How does a small helical protein hold on to a surface that is partly greasy, partly charged, and partly bare backbone? That is the chemical problem here. The site brings together the two ends of the target's chain: M1 at one end, and Q188, Q189, K190, G191, Y192 and I193 at the other. Beside them lie a helical stretch, A130, E131 and L132, and the loop residues S4, D43 and G133. A binder has to cover the oily parts without leaving the polar groups unsatisfied.

The target is 3'-5' exonuclease domain-containing protein 2 from Cytophagales, perhaps only one domain of it. Every structure and every binding effect discussed here is computed, not measured.

Target sequence: MFPSQIPKEDIKHLPLMKFDGKIHLINTDDELKEAFHVMAKSDFLGFDTETKPTFNKGEYNQTALIQLSTMTDAYIIRVKELGINNHLKNLLEDREVLKIGISIRDDIKELKKLRPFRPGGFIDLNDIAAELGITQIGMRSLSGIFLKGRVSKSQQTSNWESKELTAGQLSYAATDAWICTKIYTMLQQKGYI

The binder is a minibinder of 63 residues. Its starting sequence is the first incumbent, the design each mutant has to beat.

Starting binder: SREQQIRDEAAGPRLTREIRRLLRELHKLPKGSPRALAIIAQLEALFAERAPVMQRLREYRKQ

Backbone model:
Amino acid sequence: MFPSQIPKEDIKHLPLMKFDGKIHLINTDDELKEAFHVMAKSDFLGFDTETKPTFNKGEYNQTALIQLSTMTDAYIIRVKELGINNHLKNLLEDREVLKIGISIRDDIKELKKLRPFRPGGFIDLNDIAAELGITQIGMRSLSGIFLKGRVSKSQQTSNWESKELTAGQLSYAATDAWICTKIYTMLQQKGYI
Amino acid sequence: SREQQIRDEAAGPRLTREIRRLLRELHKLPKGSPRALAIIAQLEALFAERAPVMQRLREYRKQ
Repeated sequence: MFPSQIPKEDIKHLPLMKFDGKIHLINTDDELKEAFHVMAKSDFLGFDTETKPTFNKGEYNQTALIQLSTMTDAYIIRVKELGINNHLKNLLEDREVLKIGISIRDDIKELKKLRPFRPGGFIDLNDIAAELGITQIGMRSLSGIFLKGRVSKSQQTSNWESKELTAGQLSYAATDAWICTKIYTMLQQKGYI
Repeated sequence: SREQQIRDEAAGPRLTREIRRLLRELHKLPKGSPRALAIIAQLEALFAERAPVMQRLREYRKQ
């Protein structure tokens, strides 16, 4: 069984989580079409988004990135520039391809502002954690509790709308989605789901 | 086999019900009490039993 909480001090000493698989940066509709055909065959994908931070009260930025990840391949999609095309909309609506995230309610709400869609197959690991008696939620807490790993903050407030995303930004974004995939895989393997 | 699939389809819901029952009781108990520790041990055994059942159930759905 998992602990209900993990002290912040204990998280600091855990190994850093880093995705070491293949990262696919998707800049075009053709690239998204190719990625869709691969992702649509998955039973589940880790899910996260990134948004450029705001500096002034009342400012708003649209979602810059969607990240979708298997255990081996992370797809980083520049949705602010591409929009949500029909392939991506179909994937987000497909109940047979689960999208596994952490604290995803607002992420979905923001994505629907780019294009209306009916979310299908979204699972929030916070809900699974609560069923298991975990009272401390969110990416950092659940990575520490489920995986005994810590999550970098280094790119959290970086400019996700940059023309060229750095290797560090790509690694960070991929890692956050892949952590969700890794948690869900472990929970299935151990019979918690 | 067809026989294994029938057993798994019965076992999955049975194990899930027992796990939910034990989780509800555990949430009401003082942390570290003798009863809570016993329930944790029972839950770990049930999770280990359910893992292969659920894996096979997922595989059946792909066929």

In the starting model, binder helix 2 does most of the work. I40, L43, E44 and F47 gather around target M1, and F47 also covers Y192. E44 hydrogen-bonds to the M1 backbone and to Y192, and R50 hydrogen-bonds to the backbone of G191 and Y192. A51 rests on K190, R58 lies against Q188, and K62 forms a salt bridge with D43. From the loop after helix 1, K31 hydrogen-bonds to S4.

True or false: the A51->Y mutant binds the target less tightly than the incumbent does.
Prediction: true, and by a large margin. A51 sits on helix 2, its small side chain resting on target K190. With tyrosine there, the model no longer settles on a reliable arrangement, so no new contact can be read. The likely reason is size: a bulky ring replaces a single methyl group. The incumbent stays.

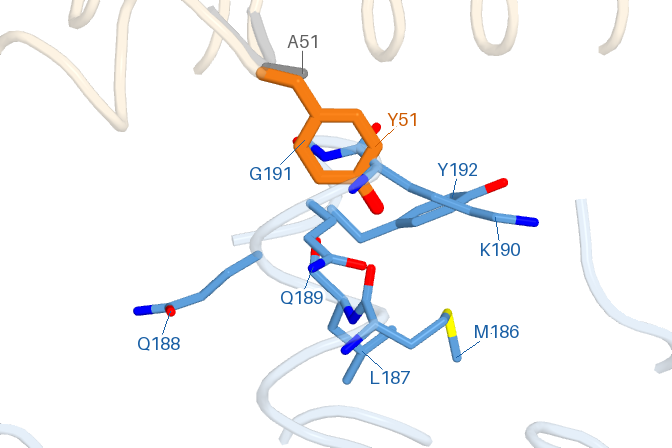
The binder edit A51->Y, with the old side chain gray, the new one orange and target residues M186 to Y192 blue, laid onto the earlier design's pose. Here and below, any dashes link polar atoms that lie close in one sampled model; the description keeps to bonds found in a majority of the models.

Now take two edits together, L23->Y and L26->F. Tell me what they do to affinity for the target.
Prediction: they lower it, greatly. Both leucines are on helix 1, where L23 makes slight contact with target M1 and E131, and L26 with M1 alone. The double mutant gives no dependable interface. Two larger aromatic rings may be too much for this edge, but the pair cannot say which edit matters more. The incumbent stays.

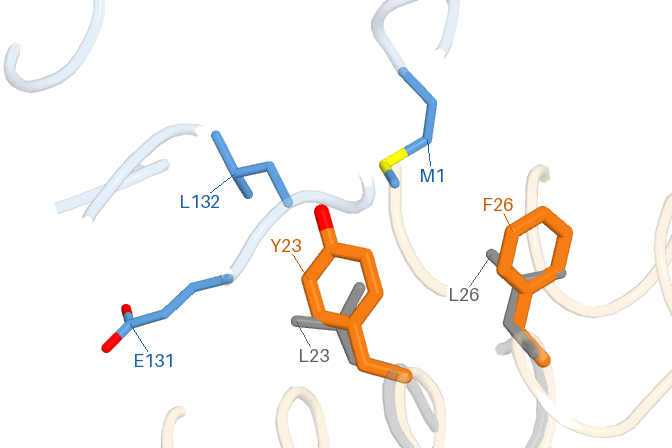
The binder edits L23->Y and L26->F beside target M1, E131 and L132, laid onto the earlier design's pose.

Quick sanity check on L23->F with R58->H: gain, loss, or wash?
Prediction: a large loss. L23 only grazes M1 and E131, whereas R58, far along helix 2, lies against target Q188. Neither replacement can be placed with confidence. Phenylalanine is bulkier than leucine, and histidine is shorter than arginine; either change could hurt, and the result does not separate them. The incumbent stays.

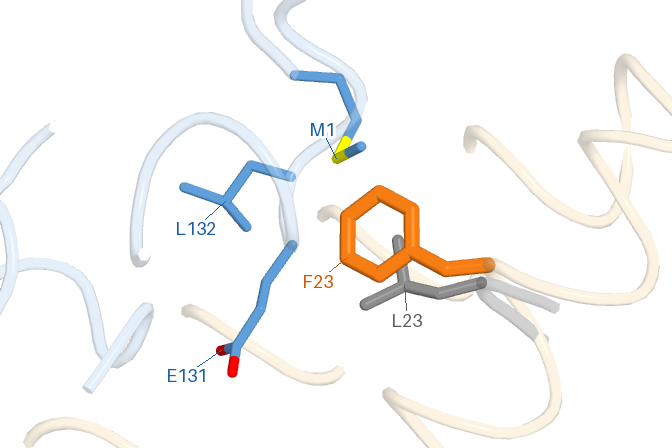
The binder edit L23->F beside target M1, E131 and L132, laid onto the earlier design's pose.

In terms of binding, is the mutant carrying L26->V and A51->K an improvement or a regression over the incumbent?
Prediction: a regression, a plain one. L26 has little contact with M1 to lose, while A51 rests on K190. Again the modelled interface is not trustworthy. Lysine at 51 is much larger than alanine and would bring a second positive charge near K190, a plausible cause, though valine at 26 may share the blame. The incumbent stays.

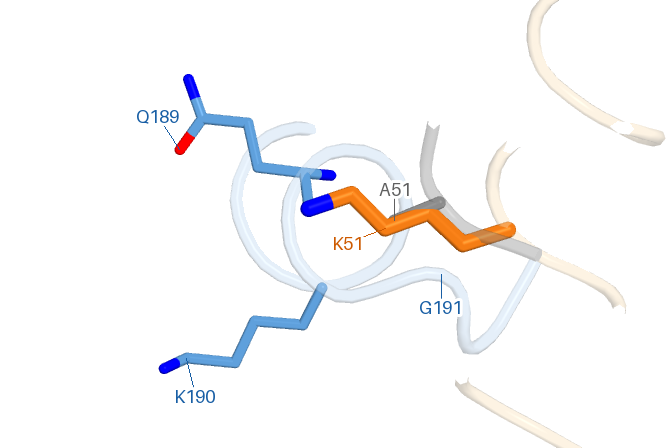
The binder edit A51->K beside target Q189, K190 and G191.

True or false: the A48->M mutant binds the target less tightly than the incumbent does.
Prediction: true, far less tightly. A48 is on helix 2, with only a slight touch on target K190. Methionine offers more greasy surface, yet the model finds no reliable way to use it. The old contact is too small to explain so large a drop; the added bulk is a reasonable suspect. The incumbent stays.

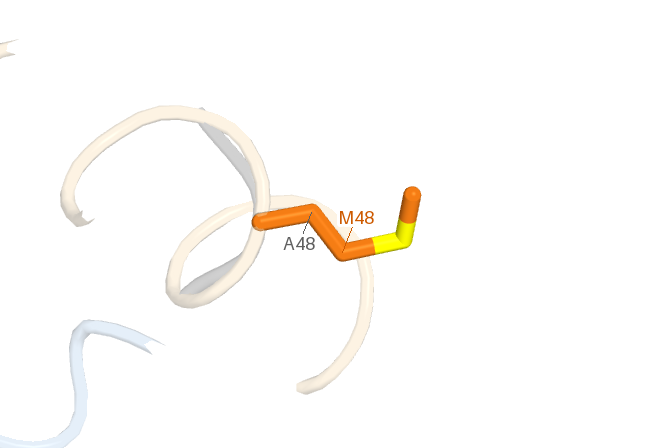
The binder edit A48->M laid onto the earlier design's pose, with no target residue close enough to be drawn.

Here is another pair, H27->L and A51->D. Tell me what it does to affinity for the target.
Prediction: it lowers it, plainly. H27, near the end of helix 1, lightly touches target A130, E131, L132 and G133; A51 lies on K190. One might hope that aspartate would attract K190, but no settled interface appears to show it. Leucine gives up histidine's polarity beside E131, and aspartate is larger than alanine, so the cause stays shared. The incumbent stays.

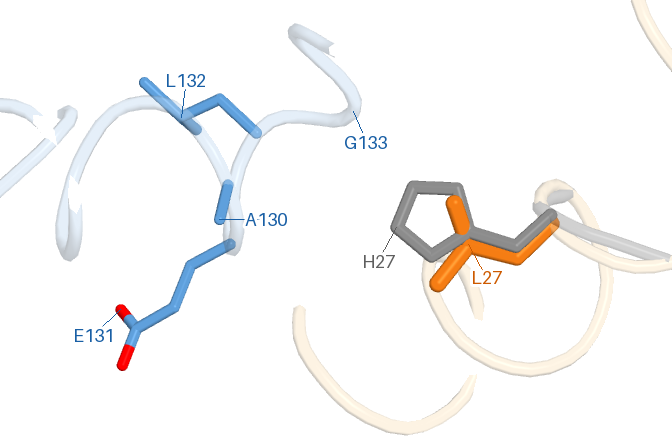
The binder edit H27->L beside target A130, E131, L132 and G133, laid onto the earlier design's pose.

Quick sanity check on R58->Y: gain, loss, or wash?
Prediction: loss, and a large one. R58 covers target Q188 from helix 2. Once tyrosine replaces it, the predicted complex loses its definition. Tyrosine can still cover a surface, but it lacks arginine's positive charge, which may matter with acidic D43 in the neighborhood. The incumbent stays.

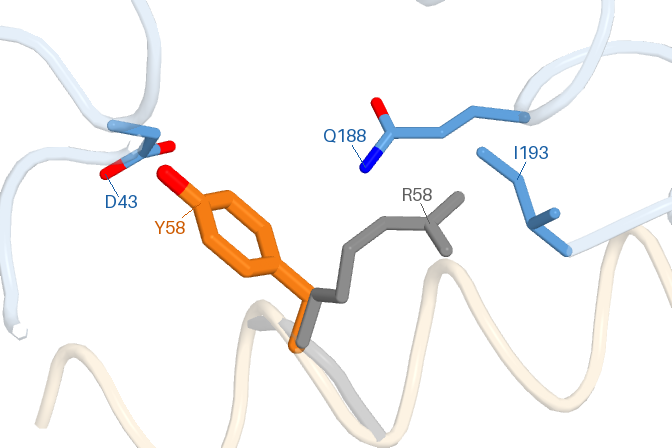
The binder edit R58->Y beside target D43, Q188 and I193, laid onto the earlier design's pose.

In terms of binding, is the F47->L mutant an improvement or a regression over the incumbent?
Prediction: a regression, and a severe one. F47 sits mid-helix 2 and covers both M1 and Y192 of the target. Leucine is still greasy, but it is smaller and has no aromatic ring, which probably leaves that patch poorly filled. The model offers no firm interface in its place. The incumbent stays.

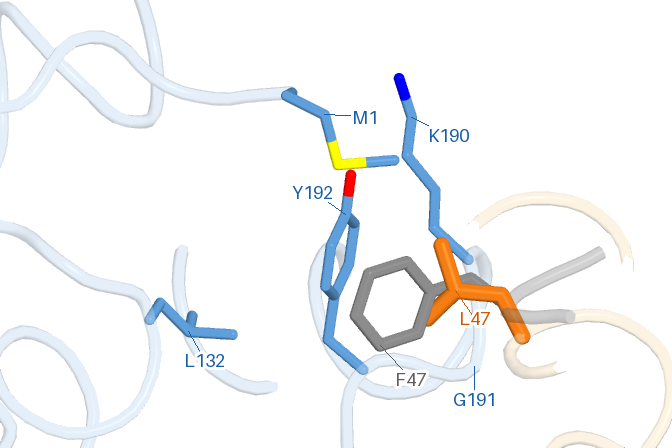
The binder edit F47->L beside target M1, L132, K190, G191 and Y192.

True or false: the I40->K mutant binds the target less tightly than the incumbent does.
Prediction: false; it binds far more tightly. I40, early in helix 2, lies against target M1, and K40 does the same. Lysine's long carbon chain can plausibly keep the greasy contact while its charged end stays in water. Still, an unchanged contact does not account for so large a gain. K40 is carried forward, and this mutant becomes the incumbent.

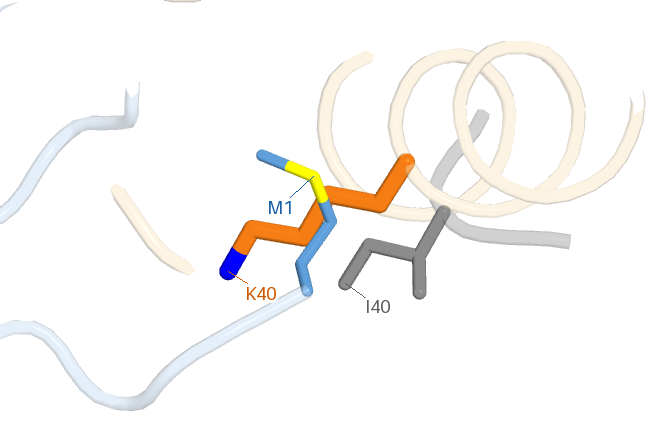
The binder edit I40->K beside target M1.

Tell me what R58->Q does to affinity for the target.
Prediction: it lowers it, by a lot. The arginine being replaced still lies on target Q188. Glutamine is polar too, but shorter and uncharged, and with it the model reaches no dependable pose. Polarity alone, it seems, does not stand in for arginine's reach and charge. The incumbent, with K40, stays.

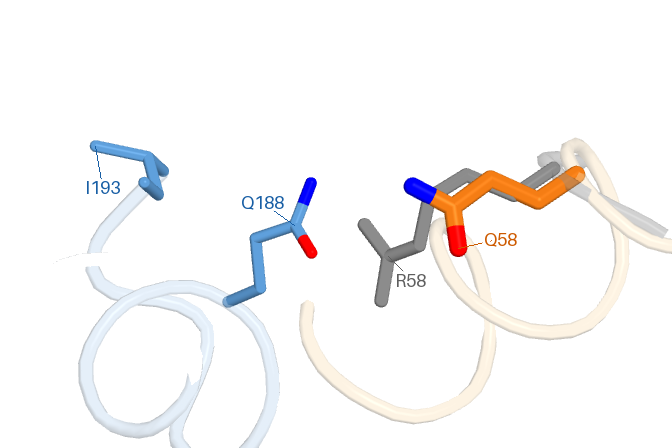
The binder edit R58->Q beside target Q188 and I193, laid onto the earlier design's pose.

Quick sanity check on H27->K with K31->E: gain, loss, or wash?
Prediction: gain, a plain one. In the incumbent, H27 has no steady contact with the target, and K31, in the loop after helix 1, hydrogen-bonds to S4. Afterward K27 lightly touches A130 and E131, while E31 only brushes S4. A positive charge near E131 may help, but a hydrogen bond is lost, so the contacts explain the gain only in part. Both edits are carried forward together.

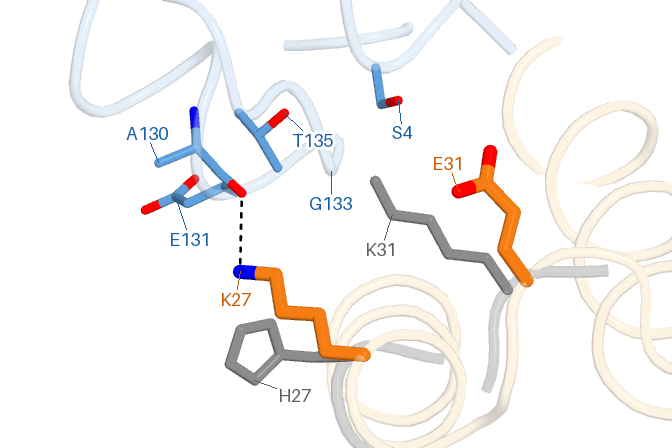
The binder edits H27->K and K31->E beside target S4, A130, E131, G133 and T135.

In terms of binding, is the mutant with L26->M and F47->E an improvement or a regression over the incumbent?
Prediction: a regression, a large one. L26 has only a faint contact with M1, but F47 now covers M1, G191 and Y192. The double mutant yields no reliable interface. Putting a negative charge where a greasy ring sat is the likelier culprit, though methionine at 26 is not cleared. The incumbent stays.

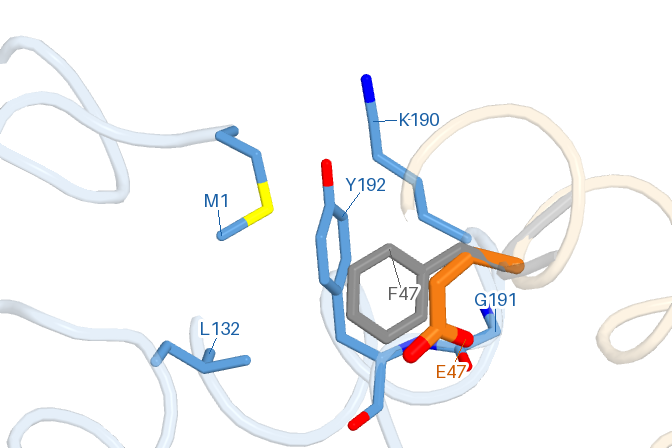
The binder edit F47->E beside target M1, L132, K190, G191 and Y192, laid onto the earlier design's pose.

True or false: the mutant with E44->D and M54->N binds the target less tightly than the incumbent does.
Prediction: false; it binds more tightly, by a plain margin. Both residues are on helix 2. D44 keeps the hydrogen bond to the M1 backbone but gives up E44's packing on M1 and its hydrogen bond to Y192. N54 replaces a methionine that hardly met I193 and hydrogen-bonds to that residue's backbone. Elsewhere, E31 now hydrogen-bonds to S4. The added polar contacts may outweigh the losses, but the two edits cannot be credited separately. Both are carried forward.

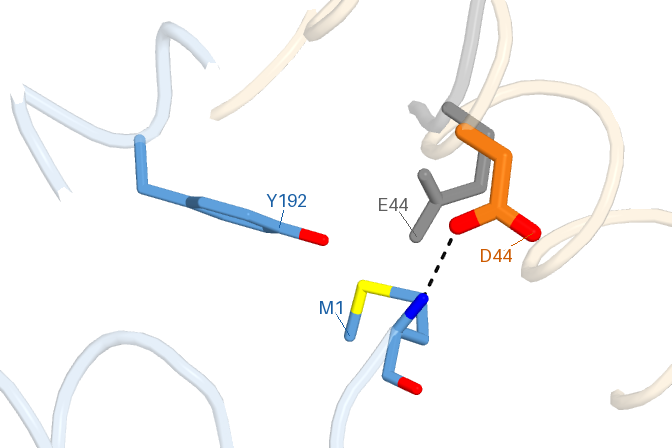
The binder edit E44->D beside target M1 and Y192.

Tell me what F47->R does to affinity for the target.
Prediction: it lowers it, drastically. F47 in the current incumbent covers M1, L132, G191 and Y192. Arginine is large enough, but charged and not aromatic, and the model cannot place it convincingly. Size without greasiness appears to be a poor trade here. The incumbent stays.

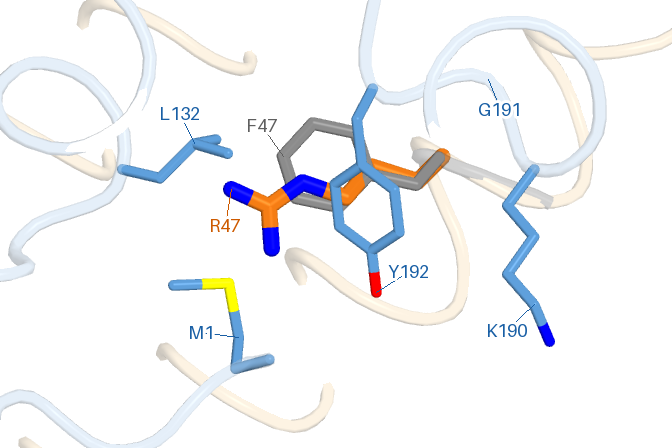
The binder edit F47->R beside target M1, L132, K190, G191 and Y192, laid onto the earlier design's pose.

R58->Y returns, now on an incumbent with five changed positions. Quick sanity check: gain, loss, or wash?
Prediction: loss, a plain one. This time the pose is readable. R58 lies on Q188; Y58 turns to D43 instead, packing on it and hydrogen-bonding to it. So a new hydrogen bond does not guarantee a better mutant. Perhaps the uncharged ring is a weaker partner for this acidic neighborhood than arginine. The incumbent stays.

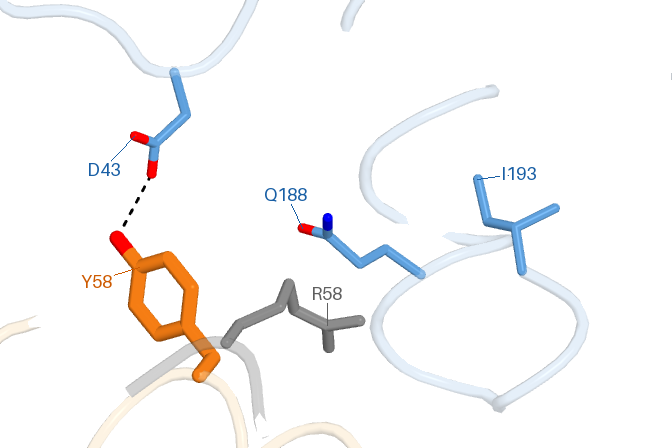
The binder edit R58->Y beside target D43, Q188 and I193.

The overall best is therefore the design carrying H27->K, K31->E, I40->K, E44->D and M54->N, predicted to bind far better than the starting binder.

Final binder: SREQQIRDEAAGPRLTREIRRLLRELKKLPEGSPRALAIKAQLDALFAERAPVNQRLREYRKQ

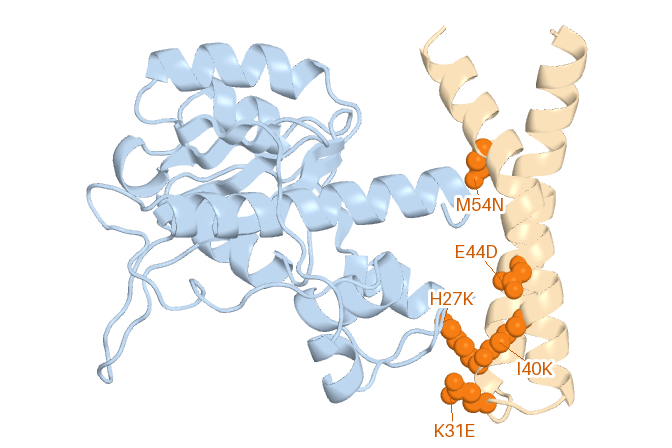
The whole final complex, with the target pale blue, the binder pale orange, and the side chains that differ from the start shown as orange spheres.

So what does this target want from a binder, as far as the predictions go? They favor a large aromatic side chain at 47, set against M1, L132, G191 and Y192; leucine, arginine, and a pair containing glutamate all fare much worse. They favor arginine at 58, over Q188 and near D43: tyrosine and glutamine fall short alone, and histidine does so in a pair. At 51, beside K190, they favor small alanine. Tyrosine fails there by itself, while lysine and aspartate fail only in company, so their share is less certain. Bulk at 48 also looks unwelcome.

Around the rim, the predictions favor polar and charged groups. Lysine at 40 still covers M1 and brings a large predicted gain by itself. Lysine at 27 with glutamate at 31, and aspartate at 44 with asparagine at 54, help as pairs, so each partner's share stays open. R50 and K62 are never varied; their modelled bonds to the G191 and Y192 backbone and to D43 are reasons to keep them, not proof that they are needed. On helix 1, aromatic replacements at 23 look risky, though they are tried only in pairs, as are all the changes at 26. The pattern to carry away is a greasy aromatic center, a small residue beside K190, and polar partners around the edge; what to avoid is charge at the center and bulk where the fit is close.